A glutamine on a helix of the target, a glycoside hydrolase family protein from Pseudomonadota, stood out at this site: the starting nanobody touched it from both CDR1 and CDR3. The effects on binding described here were predicted from computed structures, and nothing was measured.

The target sequence: MKPGAIHFGTTEGVKVGDKTTPVRALIRLRADAAEKEVALRRCFGDVKLYQREWDAFVGLAHNAGATSVCMNNERTGPSTIVQRLQANDHKGACEAILLYDRAGQVNKPQDRCSHPDNRTCRGVWTDRQRLRAMCLGEPMP

The starting nanobody, a VHH of 113 residues: DVQLVESGGGLVQPGGSLRLSCAASESISGVLFIAWYRQGPGEQRELVAVILSAGIERYADSVKGRFTISRDNAKNMVYLLMSNLRPEDTAVYYCNRGKPFPWGQGTQVTVSS

In silico complex, binder last:
Amino acid sequence: MKPGAIHFGTTEGVKVGDKTTPVRALIRLRADAAEKEVALRRCFGDVKLYQREWDAFVGLAHNAGATSVCMNNERTGPSTIVQRLQANDHKGACEAILLYDRAGQVNKPQDRCSHPDNRTCRGVWTDRQRLRAMCLGEPMP
Amino acid sequence: DVQLVESGGGLVQPGGSLRLSCAASESISGVLFIAWYRQGPGEQRELVAVILSAGIERYADSVKGRFTISRDNAKNMVYLLMSNLRPEDTAVYYCNRGKPFPWGQGTQVTVSS
């Protein structure tokens, strides 16, 4: 496949005089989103999801990576989300989104994005609460 | 409800090989993961290997490089190929889909001279 797709917001590597249009940038962004979706469809198999549930898990994959949605932290087995979906526990799978409250090493409780004293990644925690609400079909916080 | 039945256990000498089978009562093409566990004498049941619907395989450190998990969706089978067996691999082996699914009877593997 030919390289050279034009990126919306591309920085280095764009030639002087080249123009990125919103249509071409959106096409590339859509292709990248499809890769996350393909990865999730593989690990979610034939599980039937409401659109809101699917959208929430795709959103989580964009923020935390598809591998972290599919595998546990140690990468030794399935994630809590996958385990709960296998048990047909969709509400519990949605709640498990809140487990994704790290932006790096957690050496102290305050390193968790969910901790009230955290000052570095509270936006991650806010995003997880939004995704959980979307997943459950609840009003956005 | 997918039922899983273990078989293929037996007595084997150290360094030997054995293939365990996990026969599913229904199609496993839609099953998100299936794992092998083992329980040795006086020990708790421990995870040995897992295979996910995407074909991703993961192994406990104690068996890496010696055991291989695989699945055959056409035959509704999951396998555990055990190589270079050691006496500490002696255990009842189970395949399972994780909580809350019931455990089968397992299959005994005994590694002894």

Numbering runs sequentially along each chain and follows no antibody scheme. The glutamine was the target's Gln86, and CDR2 lay nearby, between the target's Arg42 and Met71. Every swap below was made in the nanobody, on the best design so far.

The first step, p.Leu32Trp in CDR1, sent computed binding sharply down. Leu32 had nestled against the target's Phe44, Val47, Val82, Leu85 and Gln86, with a backbone hydrogen bond to Gln86. The variant had no reliable placement, perhaps because tryptophan fitted this largely nonpolar pocket poorly.

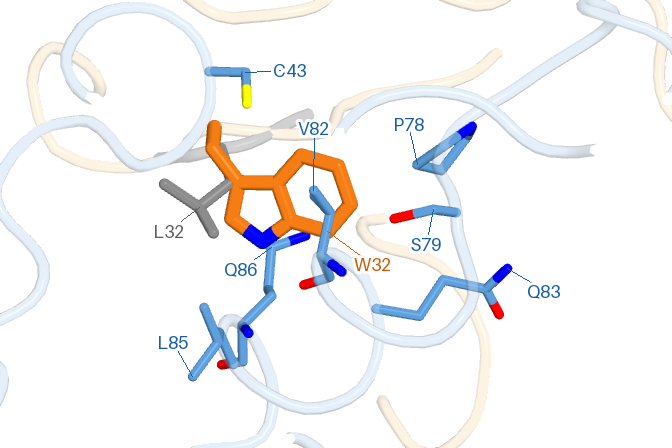
The p.Leu32Trp swap on the earlier pose near target Val82, Leu85 and Gln86, with the old side chain gray, the new one orange and target residues blue. These views use one predicted model apiece and draw its polar contacts as dashes; the text follows the consensus of the predictions, so the two can differ.

Together, p.Phe33Ala, p.Ala54Gly and p.Phe101Asp were expected to hurt badly. Phe33 had covered the target's Pro78, Val82, Gln83 and Gln86, Ala54 had met its Arg42, and Phe101 its Gln86 and Ala87. No dependable complex emerged. Losing two aromatic rings was a plausible cause, but no single swap could be blamed.

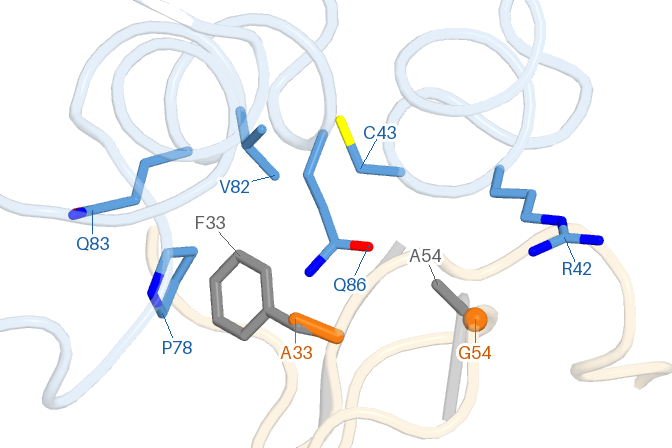
The p.Phe33Ala and p.Ala54Gly swaps on the earlier pose, with target Arg42, Pro78, Val82 and Gln86.

With p.Phe101Gly alone, the modelled interaction got weaker and the pose became uncertain. Glycine left nothing to rest on the target's Gln86 and Ala87, suggesting that this CDR3 ring supplied useful packing.

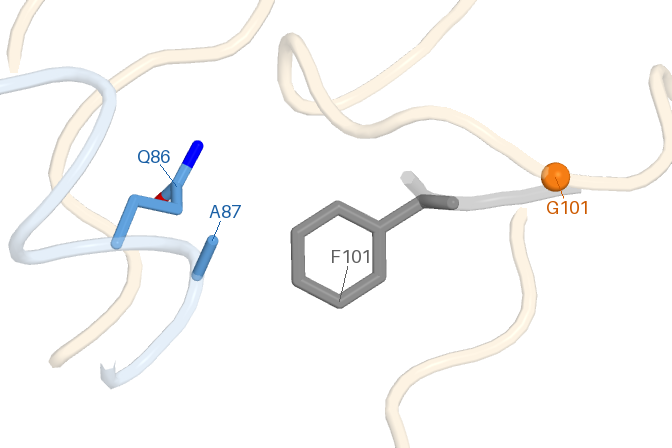
The p.Phe101Gly swap on the earlier pose, beside target Gln86 and Ala87.

A step combining p.Phe33Ala, p.Ala54Gly and p.Arg58Met lowered computed binding steeply. Arg58 had lain along the target's Met71, Arg75 and Thr76 and hydrogen-bonded to the Arg75 backbone, which a methionine side chain could not imitate. With two other changes present and no trustworthy pose, its share of the loss was unknown.

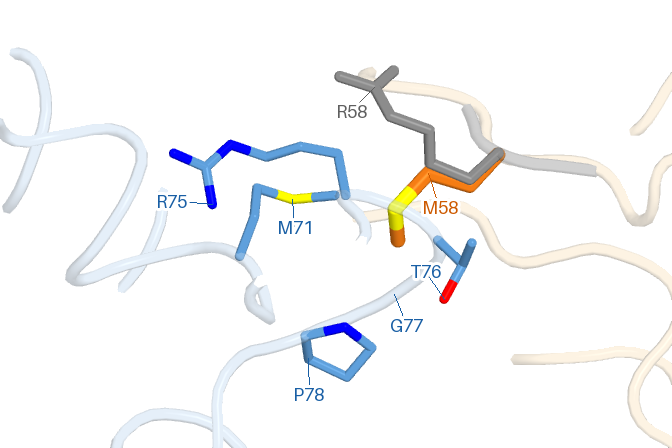
The p.Arg58Met swap on the earlier pose, near target Met71, Arg75 and Thr76.

The CDR2 swap p.Glu57Thr was expected to help, and it was carried forward. Neither residue touched the target consistently. Elsewhere, the nanobody's framework Leu47 settled against the target's Thr76, and its Tyr59 gained a backbone hydrogen bond to the same residue, while its Ser53 lost a bond to the target's Arg42 backbone. The benefit was probably indirect, through a shift in how CDR2 sat.

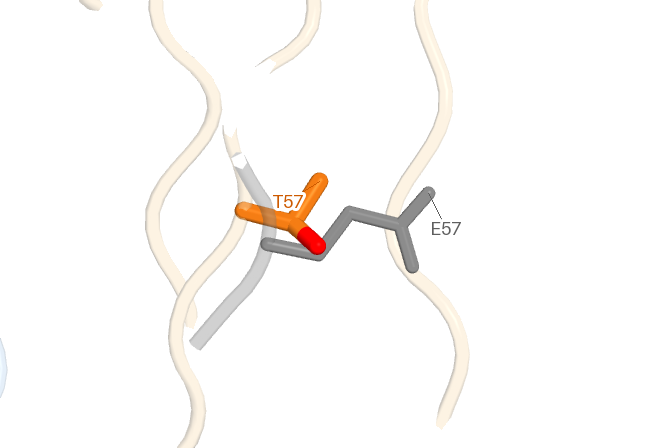
The p.Glu57Thr swap, with no target residue close enough to be drawn.

Back in CDR1, p.Leu32His made the modelled interaction much weaker and left the placement in doubt. A polar ring now faced the target's Phe44, Val47 and Leu85. Taken with tryptophan, this suggested that the pocket preferred leucine's branched aliphatic shape to a flat ring.

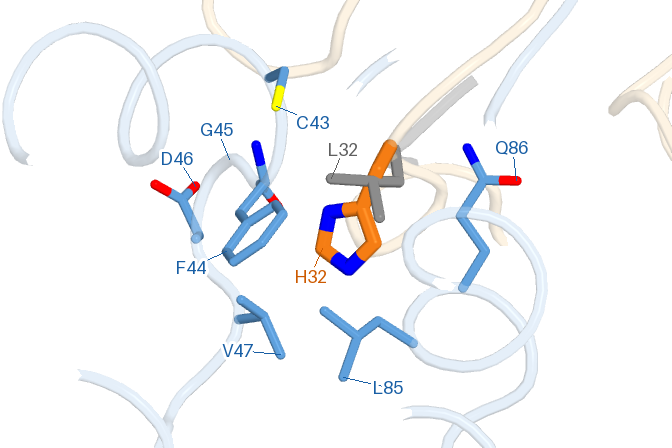
The p.Leu32His swap, with target Phe44, Val47, Leu85 and Gln86.

Computed binding also fell far with p.Phe33Asn, which gave no convincing complex. Here position 33 changed on its own. A small polar amide presumably could not replace the broad hydrophobic face that phenylalanine had laid over the target's Pro78 and Val82.

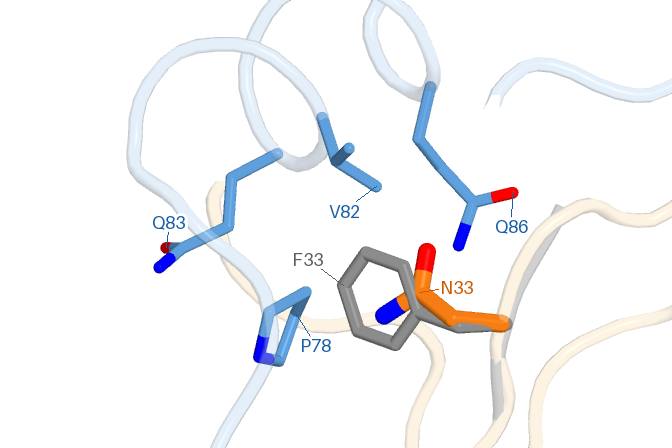
The p.Phe33Asn swap on the earlier pose, beside target Pro78, Val82, Gln83 and Gln86.

The next step, p.Leu52Met in CDR2, raised computed binding and joined Thr57 in the best design so far. Leucine had touched the target's Cys43 and Met71, whereas methionine reached Met71 and Pro78. The nanobody's Ser53 recovered its bond to the Arg42 backbone, and Tyr59 gave up its bond to Thr76. A flexible, unbranched chain may have followed this nonpolar surface more comfortably.

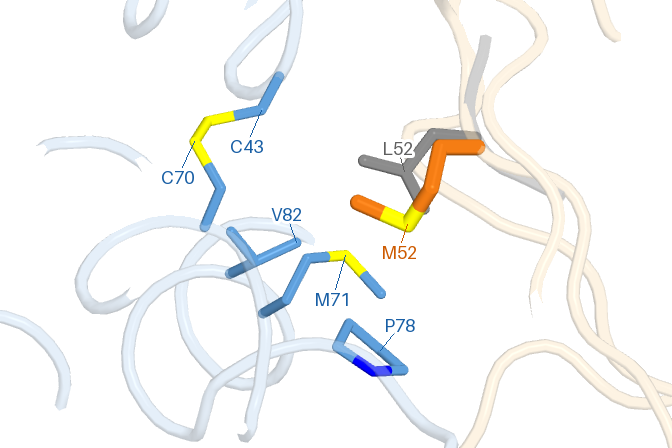
The p.Leu52Met swap among target Cys43, Cys70, Met71, Pro78 and Val82.

Next door, p.Ser53Asn left the modelled interaction about the same and was not kept. Serine's hydrogen bond to the target's Arg42 backbone gave way to faint contact with Arg42 and Gly45, so that bond did not appear essential.

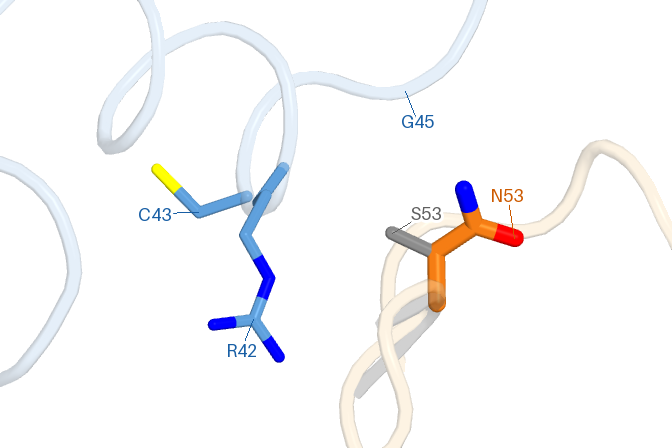
The p.Ser53Asn swap near target Arg42, Cys43 and Gly45.

The swap p.Val31Ile made no appreciable difference to computed binding and was also set aside. At this edge of CDR1, both side chains merely grazed the target's Gln86.

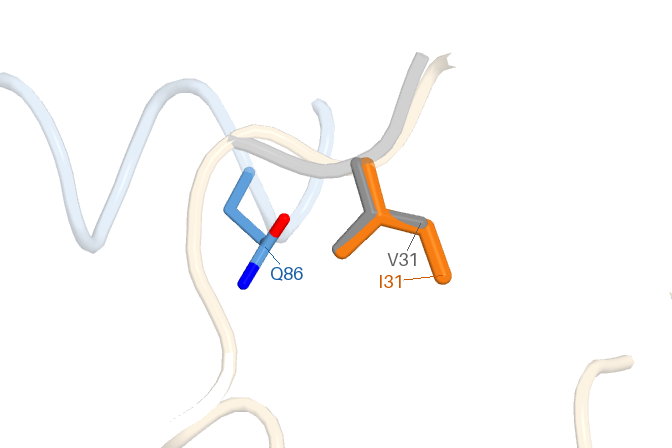
The p.Val31Ile swap beside target Gln86.

With p.Met52Gln, the modelled interaction got far weaker, and no reliable pose remained. Glutamine has roughly methionine's reach but would bring an amide to the target's Met71 and Pro78. Since leucine had also been accommodated, hydrophobic character seemed to matter more than length.

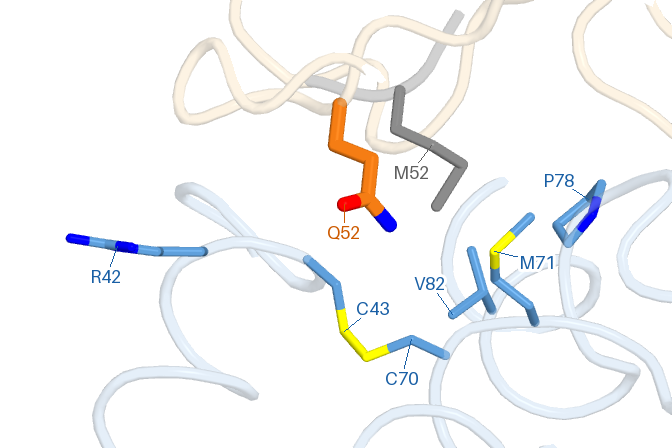
The p.Met52Gln swap, with target Cys43, Met71, Pro78 and Val82.

The trio p.Val31Glu, p.Phe33Tyr and p.Ala54Glu was expected to hurt severely. It added negative charges at positions that had bordered the target's Gln86 and Arg42, plus a hydroxyl on the ring covering Pro78 and Val82. The complex could not be placed with confidence, and tyrosine's own effect could not be separated from the others.

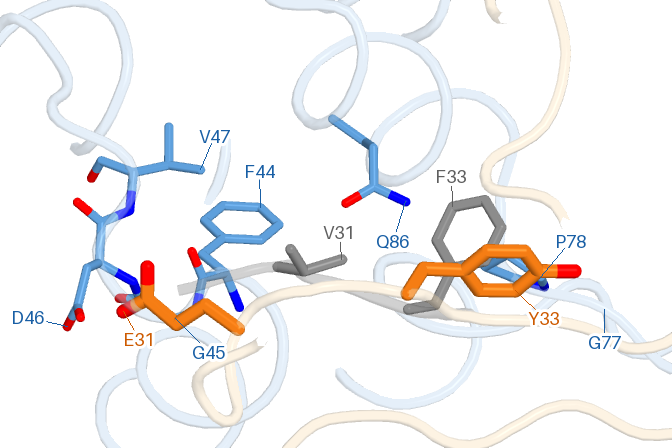
The p.Phe33Tyr and p.Val31Glu swaps on the earlier pose, near target Asp46, Val47, Pro78 and Gln86.

In CDR3, p.Pro100Asn brought computed binding down. Proline had rested on the target's Ala87, which asparagine only brushed, and the return of the bond between the nanobody's Tyr59 and the target's Thr76 did not compensate. Proline may have offered both a nonpolar contact and a stiffer loop.

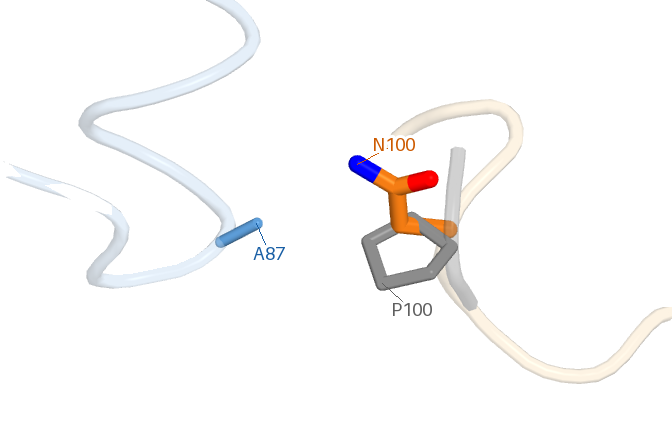
The p.Pro100Asn swap beside target Ala87.

A large drop in computed binding followed p.Ala54Lys, along with an unsettled pose. Alanine had sat against the target's Arg42, where a long, positively charged side chain could suffer crowding, repulsion or both.

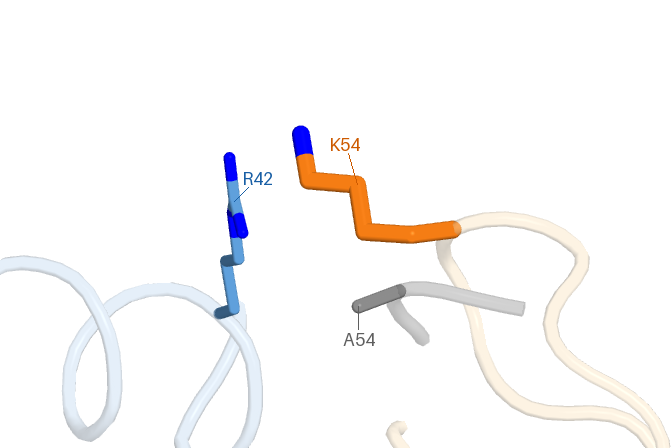
The p.Ala54Lys swap beside target Arg42.

Combining p.Val31Asp, p.Phe33Ser and p.Arg97Lys weakened the modelled interaction greatly and yielded no credible placement. All three positions had met the target's Gln86, with Phe33 and Arg97 making backbone hydrogen bonds to it. Removing the Phe33 ring might have been enough, judging by asparagine there, but these swaps were not separated.

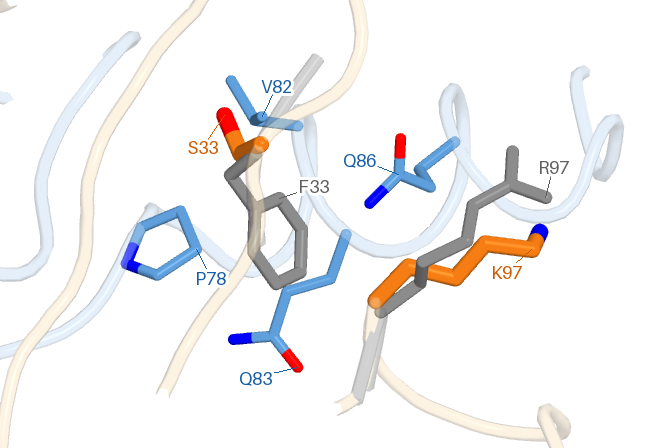
The p.Phe33Ser and p.Arg97Lys swaps on the earlier pose, with target Pro78, Val82, Gln83 and Gln86.

When p.Val31Ile, p.Ser53Asn and p.Ile56Met came together, computed binding went up, and all three were kept. Ile56 had lacked any lasting contact, but Met56 lay against the target's Arg42, Cys43 and Met71. Asn53 now met the target's Phe44, Gly45 and Val47, hydrogen-bonded to the Asp46 backbone and paired its own backbone with that of Cys43.

The nanobody's Val50 also reached Met71, while Ile31 stayed peripheral and Leu32 lost its packing against Gln86. Since the first two swaps had been neutral singly, Met56 may have helped seat the loop, though it was never tried alone.

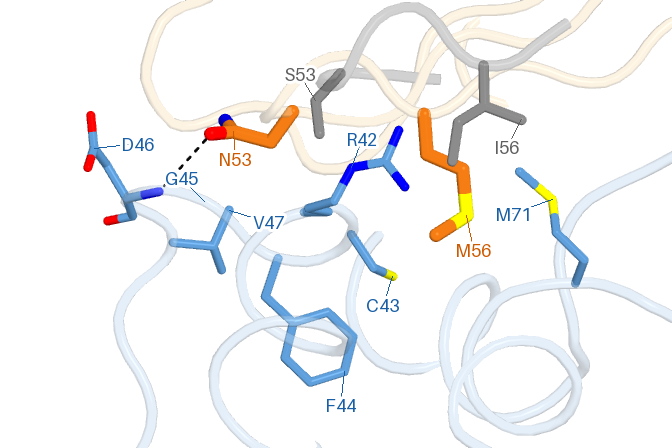
The p.Ser53Asn and p.Ile56Met swaps, with target Arg42 through Val47 and Met71.

On that background, p.Ala54Gly strengthened the modelled interaction and was retained. Alanine's contact with the target's Arg42 was replaced by a backbone-to-backbone hydrogen bond with Cys43. The nanobody's Gly55 and Met56 formed similar bonds with Arg42, and its Met52 reached the target's Cys70. Glycine's small size and flexibility probably let the main chains draw together, consistent with lysine's poor showing. Its earlier appearances had both included the loss of Phe33, which could have masked any benefit.

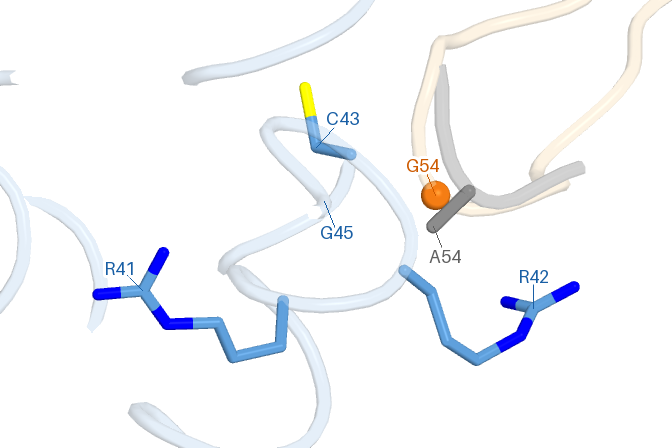
The p.Ala54Gly swap near target Arg41, Arg42, Cys43 and Gly45.

The best design overall carried p.Val31Ile, p.Leu52Met, p.Ser53Asn, p.Ala54Gly, p.Ile56Met and p.Glu57Thr. Its computed binding was far above that of the start, and its interface was predicted with confidence.

The final sequence: DVQLVESGGGLVQPGGSLRLSCAASESISGILFIAWYRQGPGEQRELVAVIMNGGMTRYADSVKGRFTISRDNAKNMVYLLMSNLRPEDTAVYYCNRGKPFPWGQGTQVTVSS

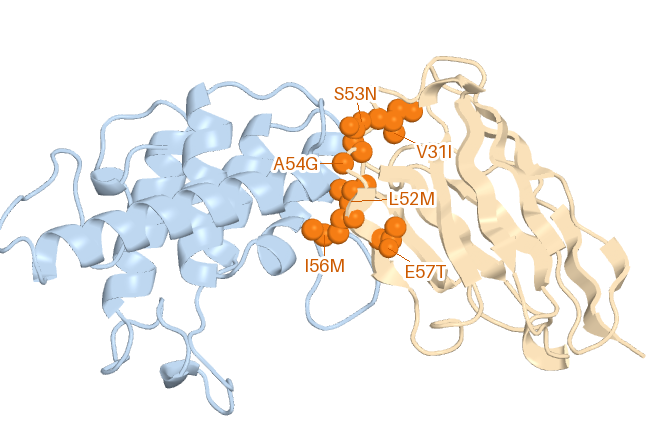
The whole final complex, with the target pale blue, the nanobody pale orange and side chains that differ from the start as orange spheres.

Against this target, the predictions favored a hydrophobic CDR1 anchor: Leu32 in the pocket formed by the target's Phe44, Val47, Val82 and Leu85, and Phe33 over its Pro78 and Val82. Both made backbone hydrogen bonds to Gln86, as did the nanobody's Arg97, while Pro100 and Phe101 added packing on Ala87 and Gln86.

In CDR2, they favored methionine at 52 against the nonpolar patch around the target's Met71, glycine at 54 for close backbone pairing with Arg42 and Cys43, and threonine at 57. Asn53 and Met56 were supported as part of a combination. The changes to avoid were tryptophan or histidine at 32, polar amides at 33, 52 or 100, lysine at 54, and removal of the ring at 101.